# Antibody substitutions at the surface of a Desulfovibrio TNase-like protein

## The starting interface

The starting design is an antibody Fv that sits on a largely helical surface of its target, a TNase-like domain-containing protein from Desulfovibrio. All structures here are predictions, and every binding outcome is inferred from them, not measured.

Target sequence: MSGTPSKDRYGRTLARLVLPQGSNVAEILVSEGYAMVYWHADVPRRIFENLLELQRDAVKGRVGMWQVVDIISKRSDTYVGNRKSKRLFTFMCDGSGQISAKNRIEFRNVEQAFDMGFAPARHCRIWPDQ

Starting design: VH: EVQLVESGGGLVQPKGSLKLSCAASGFLFRYYIMNWVRQAPGKGLEWVARIQSEFHNYVTYYADSVKDRFTISRDDSQSMLYLQMNNLKTEDTAMYYCVRAPIYYWGQGTSVTVSS VL: DIQMTQSPASLSASVGETVTITCRASGNINGRLAWFQQKQGKSPQLLVYNANYLADGVPSRFSGSGSGTQYSLKINSLQPEDFGSYYCQHNYTNKWTFGGGTKLEIK

Co-folded model of the target and the binder:
Amino acid sequence: MSGTPSKDRYGRTLARLVLPQGSNVAEILVSEGYAMVYWHADVPRRIFENLLELQRDAVKGRVGMWQVVDIISKRSDTYVGNRKSKRLFTFMCDGSGQISAKNRIEFRNVEQAFDMGFAPARHCRIWPDQ
Amino acid sequence: EVQLVESGGGLVQPKGSLKLSCAASGFLFRYYIMNWVRQAPGKGLEWVARIQSEFHNYVTYYADSVKDRFTISRDDSQSMLYLQMNNLKTEDTAMYYCVRAPIYYWGQGTSVTVSS
Amino acid sequence: DIQMTQSPASLSASVGETVTITCRASGNINGRLAWFQQKQGKSPQLLVYNANYLADGVPSRFSGSGSGTQYSLKINSLQPEDFGSYYCQHNYTNKWTFGGGTKLEIK
Repeated sequence: MSGTPSKDRYGRTLARLVLPQGSNVAEILVSEGYAMVYWHADVPRRIFENLLELQRDAVKGRVGMWQVVDIISKRSDTYVGNRKSKRLFTFMCDGSGQISAKNRIEFRNVEQAFDMGFAPARHCRIWPDQ
Repeated sequence: EVQLVESGGGLVQPKGSLKLSCAASGFLFRYYIMNWVRQAPGKGLEWVARIQSEFHNYVTYYADSVKDRFTISRDDSQSMLYLQMNNLKTEDTAMYYCVRAPIYYWGQGTSVTVSS
Repeated sequence: DIQMTQSPASLSASVGETVTITCRASGNINGRLAWFQQKQGKSPQLLVYNANYLADGVPSRFSGSGSGTQYSLKINSLQPEDFGSYYCQHNYTNKWTFGGGTKLEIK
């Protein structure tokens, strides 16, 4: 049985966990909803896109930590992203106003942001309290 | 693109056996839950069986109507899903679909007819 | 097992009309409900997942709603391509159950 995702060290980037010999721990963790995809310039685009595909299906299936999407989706938040960093903010969050016009993107809902590969900025309280 | 292609259907006599296959492509098959769903001629959809991924120990579930007669299995190295059907009954006559979960891609189906 | 009761079993309507199909679960399925469309001789295709989310590529004239045990699929301004069969399905447990289906025919 999968548990509730941790917001500490466990809910962040997994790209560095690729095992040698073709095994991919990141793919396992993302597909099970134990971790989210976190874009970084050092990650090859093909690897990021493969992980994002797994994440999209996990989100739609409400697998693991993604069960919280139903809770988040009941909020009346506005979501803003930075195209360059792939970071997600609420409209009222510190840093949302510092996004340059060319990098600014607004989302209809949080699921759209996750679908496009955005992940919450550390300083934004997007995840619900458990 | 995601594709699921069923095969192995055909005409079989009651109490006979048949093994269906589903070839998967366009996605990382080993991480997905796989299902069989059937549809008798002119009837609705009926779920048949489910098999979890390797990371949930391939746990299987069956509809009561097929339990102990059907066995679902998979080969992740070949991206194949299987349904072994034993002790077939005329009630098992249907189009059989391979269905991916979560976000339901369906194959085109393979037809099974159980008739004397 | 959770049973799904779908109604009506058949429905005749004209292009341009709005129709609603309903689905009732015998127990709470907590929004874990999907709607499928099946055209004659074809495989089912996903329309709605998790009660009210449209699958990719599905026209906005389709909408799903409901919670608990009661769910609906609404089709606004019917088009010729919308005629066919519709099924609800829960995935709240590891054993799926489908509704009995609704055949939507052109009047």

Numbering runs sequentially along each chain. Binder residues are marked VH or VL, and unmarked residues belong to the target.

In CDR-H1, VH Leu28, VH Tyr31 and VH Tyr32 gather around target Leu54, while CDR-H2 meets Ile28 and Glu32. CDR-H3 covers Asp57, Lys60 and Gly61. The light chain also contacts Lys60 and extends to Arg62, Asp70, Ser73 and Glu111. Each variant is built on, and compared with, the best design so far, called the incumbent.

## Around target Asp57 and Lys60

With VH Phe55→Tyr/VL Tyr49→Asn/VL Asn50→Lys, computed binding goes down sharply. In the incumbent, VH Phe55 rests on Ile28, framework residue VL Tyr49 lies against Lys60 and hydrogen-bonds to Glu111, and VL Asn50 bonds to the Lys60 backbone. The variant cannot be placed reliably, and the loss cannot be assigned to any one substitution.

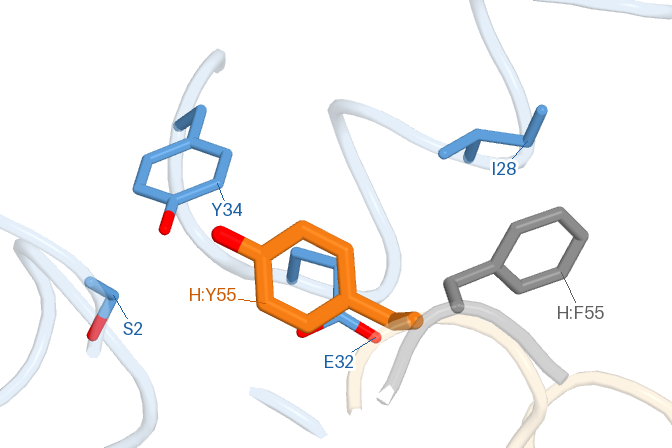
VH Phe55→Tyr is overlaid on the earlier pose, with the old side chain gray, the new one orange and target Ser2, Ile28, Glu32 and Tyr34 blue. The close-ups each come from a single predicted structure, whose polar contacts are dashed; the text goes by what most predictions agree on, which may be fewer bonds.

VH Ile103→Lys is predicted to bind far more weakly. The CDR-H3 isoleucine leans on Lys60, whereas the variant has no dependable pose. Putting a positive charge beside the target's lysine plausibly turns packing into repulsion.

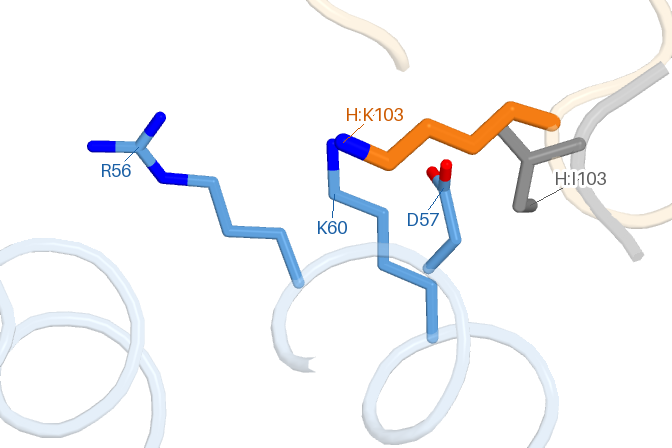
VH Ile103→Lys is overlaid on the earlier pose beside target Arg56, Asp57 and Lys60.

VL Asn50→Gln, in CDR-L2, sends computed binding steeply down. Glutamine retains the amide that bonds to the Lys60 backbone, yet the binder's placement becomes uncertain. A backbone partner has little freedom to move, so an extra methylene may spoil the geometry.

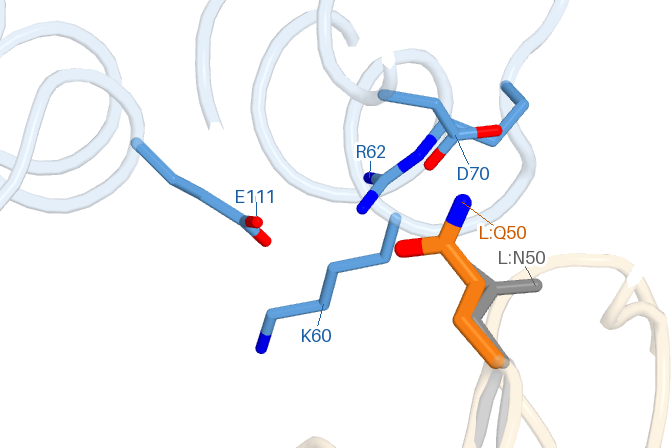
VL Asn50→Gln appears on the earlier pose with target Lys60, Arg62, Asp70 and Glu111.

For VH Arg100→Asn, the prediction is much weaker binding. The CDR-H3 arginine forms a salt bridge with Asp57, which a short, neutral asparagine cannot reproduce. That may be why no convincing complex emerges.

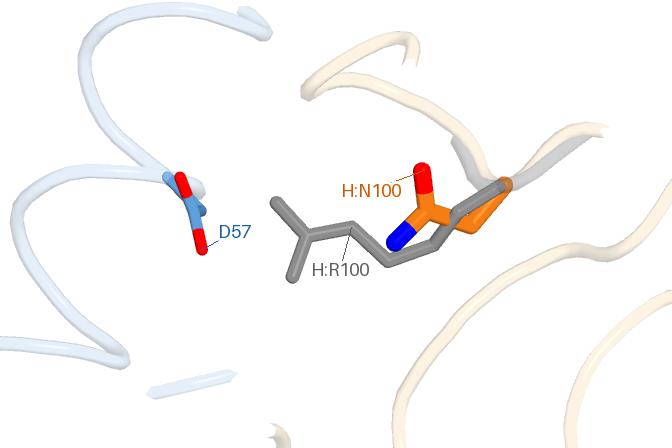
VH Arg100→Asn is shown on the earlier pose near target Asp57.

VL Asn50→Asp is predicted to bind far more weakly, with no reliable pose. Aspartate matches asparagine in size but lacks a side-chain donor for the Lys60 backbone. Together with the glutamine result, this suggests that the position needs both the reach and the amide of asparagine. The starting design remains the incumbent.

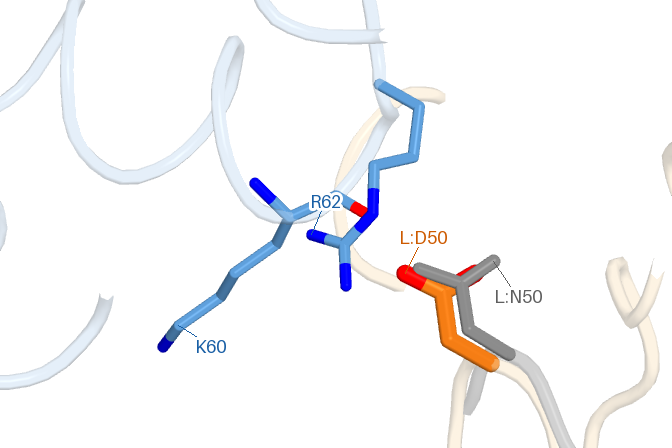
VL Asn50→Asp is laid onto the earlier pose beside target Lys60 and Arg62.

With VH Pro102→Arg, computed binding goes up, and the variant becomes the incumbent. Arginine keeps proline's contact with Gly61 and adds packing and a salt bridge at Asp57, a likely source of the gain. VH Arg100 and VH Tyr32 give up their polar bonds to Asp57, and VL Asp56 loses its bridge to Lys60. Meanwhile, VH Tyr32 bonds to the Glu53 backbone, and VH Leu28 reaches Glu27 and Asn50.

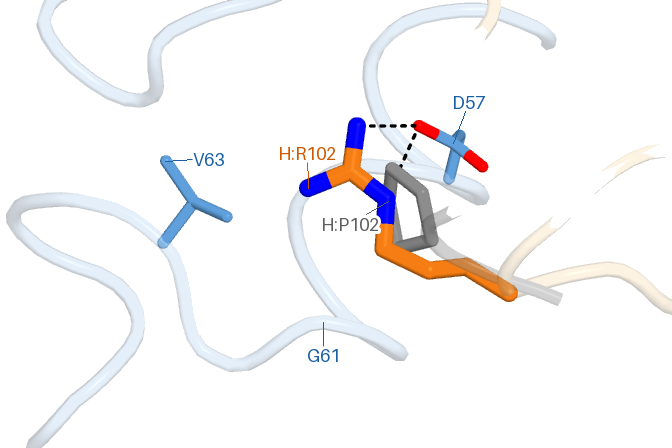
VH Pro102→Arg is shown with target Asp57, Gly61 and Val63.

## CDR-H1 and CDR-H2 along the acidic helices

VH Tyr32→Arg is predicted to bind more tightly and is carried forward. Tyrosine's Leu54 contact and backbone hydrogen bond give way to packing and a salt bridge at Glu53, while contact with Asp57 persists. A cation appears to suit this acidic stretch better than an aromatic ring. VH Leu28 also gains packing and a backbone hydrogen bond with Glu53, although VH Arg100 loses a bridge to that residue and VH Phe55 loses contact with Glu32.

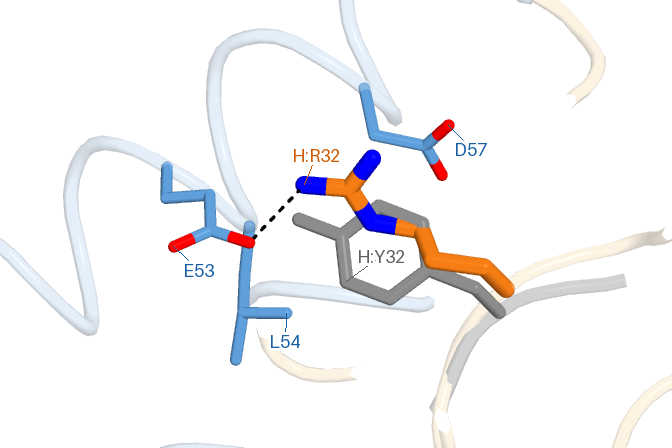
VH Tyr32→Arg is shown beside target Glu53, Leu54 and Asp57.

VH Ser53→Asn raises computed binding and joins the incumbent. The CDR-H2 serine has no persistent target contact, and asparagine only grazes Glu32, so the contacts do not readily explain the improvement.

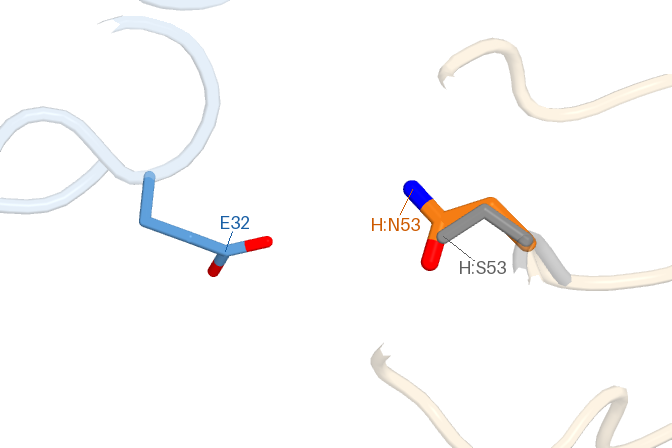
VH Ser53→Asn is drawn with target Glu32.

After VH Arg30→Gln, computed binding is essentially unchanged, and the incumbent keeps arginine. Neither side chain engages the target consistently, which fits the indifference of this CDR-H1 position to losing its charge.

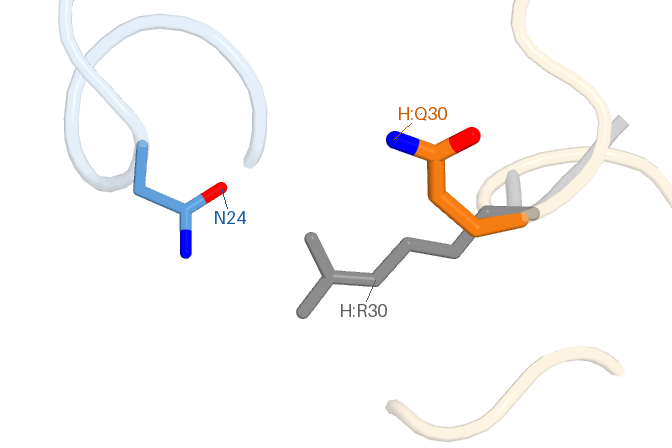
VH Arg30→Gln is drawn with target Asn24.

## Across the VH and VL footprint

The combination VH Tyr31→Phe/VL Arg32→Thr/VL Tyr53→Val is predicted to bind much more weakly. In the incumbent, VH Tyr31 hydrogen-bonds to Glu27, VL Arg32 pairs with Asp70, and VL Tyr53 bonds to Ser73 while lying against Asn109 and Glu111. The variant removes the groups that make these polar bonds and has no trustworthy pose, but the individual costs cannot be separated.

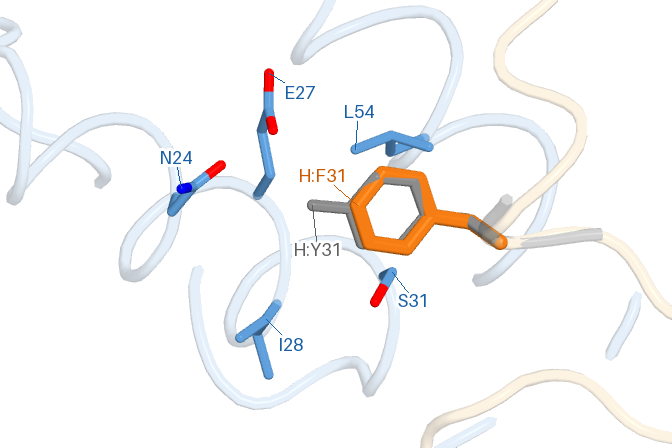
VH Tyr31→Phe is overlaid on the earlier pose among target Asn24, Glu27, Ile28, Ser31 and Leu54.

With VH Leu28→Pro/VH Arg32→Ser/VH Ile103→Pro, computed binding falls a long way. The original residues supply packing around Leu54, a salt bridge to Glu53 and packing along Arg56, Asp57 and Lys60, respectively. Serine removes the charge, and the prolines may distort their loops, but the complex is too uncertain to show which matters most.

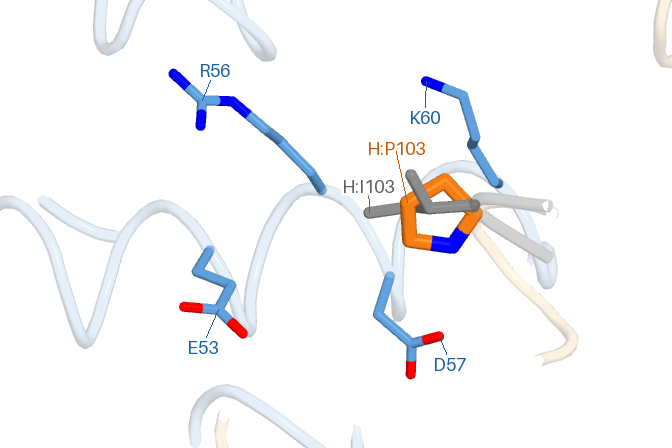
VH Ile103→Pro appears on the earlier pose with target Glu53, Arg56, Asp57 and Lys60.

VH Arg102→Lys is predicted to bind far more weakly. Arginine spans Gly61 and Asp57 and pairs with the latter, while the lysine variant cannot be positioned with confidence. Charge alone seems insufficient, and the flat guanidinium group may provide packing and hydrogen-bond geometry that lysine lacks.

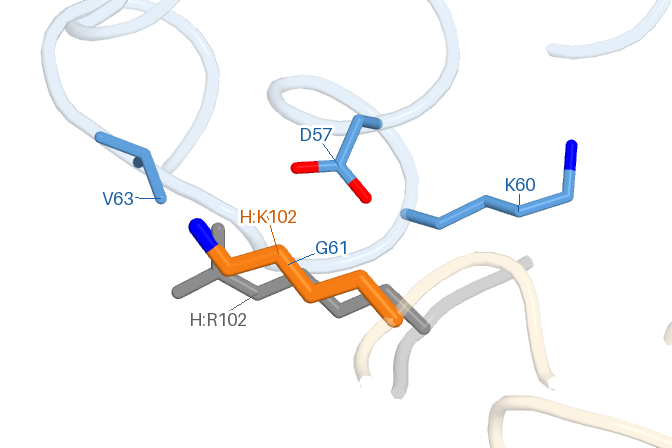
VH Arg102→Lys is shown with target Asp57, Lys60, Gly61 and Val63.

VL Arg32→Gly, in CDR-L1, brings computed binding down sharply. Arginine bridges to Asp70 and touches the like-charged Arg62, whereas glycine holds no lasting contact. The bridge and packing apparently outweigh any repulsion, though glycine may also loosen the loop.

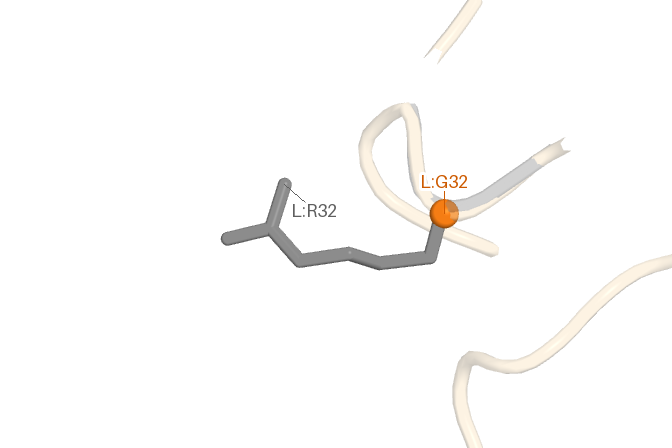
VL Arg32→Gly is shown with the old binder laid onto the new pose and no target residue close enough to draw.

## The Glu53–Lys60 helix

With VH Arg32→Lys/VH Asn57→Ser/VH Ile103→Met, computed binding goes up, and all three substitutions are retained. VH Lys32 preserves the Glu53 salt bridge and the Asp57 contact. VH Met103 stays against Lys60 without isoleucine's contacts to Arg56 and Asp57, and VH position 57 has no stable contact before or after. The Asp57 salt bridge passes from VH Arg102 back to VH Arg100, and VL Arg32 disengages from Arg62. No single substitution can be credited.

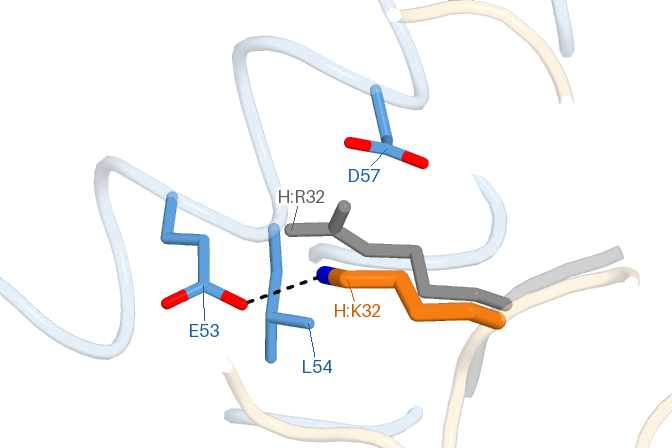
VH Arg32→Lys is shown beside target Glu53, Leu54 and Asp57.

VH Leu28→Gln is predicted to bind much more weakly. Glutamine still touches Leu54 and bonds to the Asn50 backbone, but leucine's packing on Asn50 and Glu53 disappears, as does its backbone bond to Glu53. VL Tyr53 also loses a bond to Asp70. New salt bridges from VH Arg100 to Glu53 and VH Arg102 to Asp57 do not compensate, suggesting that a nonpolar fit matters here.

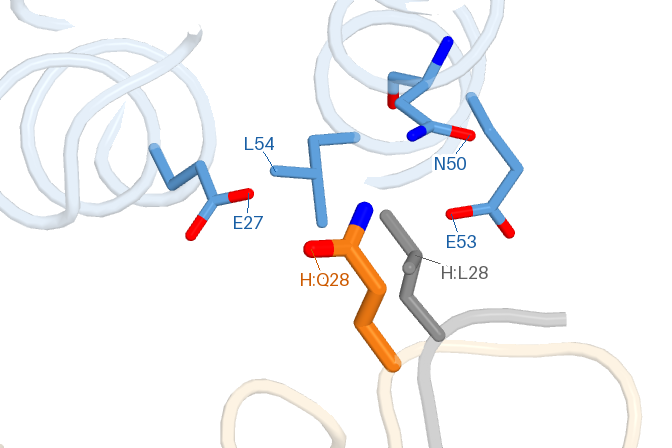
VH Leu28→Gln is drawn among target Glu27, Asn50, Glu53 and Leu54.

## The interface as a whole

The best design carries VH Tyr32→Lys/VH Ser53→Asn/VH Asn57→Ser/VH Pro102→Arg/VH Ile103→Met, with VL unchanged. Its interface is modelled confidently, and it is predicted to bind far more tightly than the start.

Final design: VH: EVQLVESGGGLVQPKGSLKLSCAASGFLFRYKIMNWVRQAPGKGLEWVARIQNEFHSYVTYYADSVKDRFTISRDDSQSMLYLQMNNLKTEDTAMYYCVRARMYYWGQGTSVTVSS VL: DIQMTQSPASLSASVGETVTITCRASGNINGRLAWFQQKQGKSPQLLVYNANYLADGVPSRFSGSGSGTQYSLKINSLQPEDFGSYYCQHNYTNKWTFGGGTKLEIK

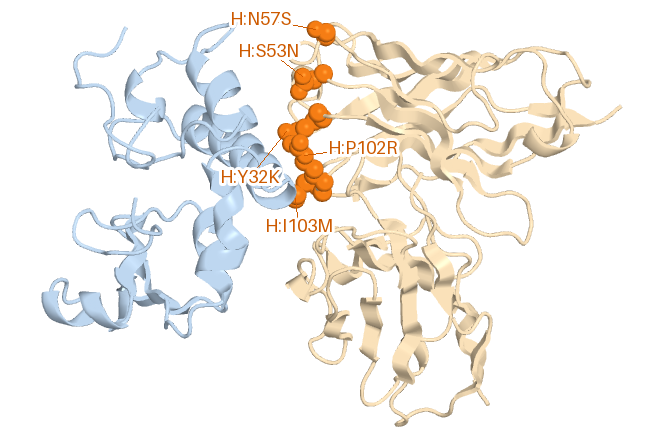
The final complex shows the target in pale blue and the binder in pale orange, with side chains that differ from the start as orange spheres.

The predictions favor positive side chains facing target Glu53 and Asp57: arginine or lysine at VH 32, and arginine at VH 100 and VH 102. Beside these, they favor nonpolar packing, with leucine at VH 28 near Leu54 and isoleucine or methionine at VH 103 against Lys60. Asparagine is preferred at VH 53, for unclear reasons. The light chain does best with VL Asn50 at the Lys60 backbone and with VL Arg32 retained. VH Tyr31, VL Tyr49 and VL Tyr53 add hydrogen bonds, although they are tested only in combinations.

The changes to avoid, by these predictions, are placing a positive charge against Lys60, making VH 28 polar and stripping the arginine from VH 100 or VL 32. Even conservative replacements are disfavored at VL Asn50 and VH Arg102, where the target appears to require a particular side-chain shape as well as suitable chemistry.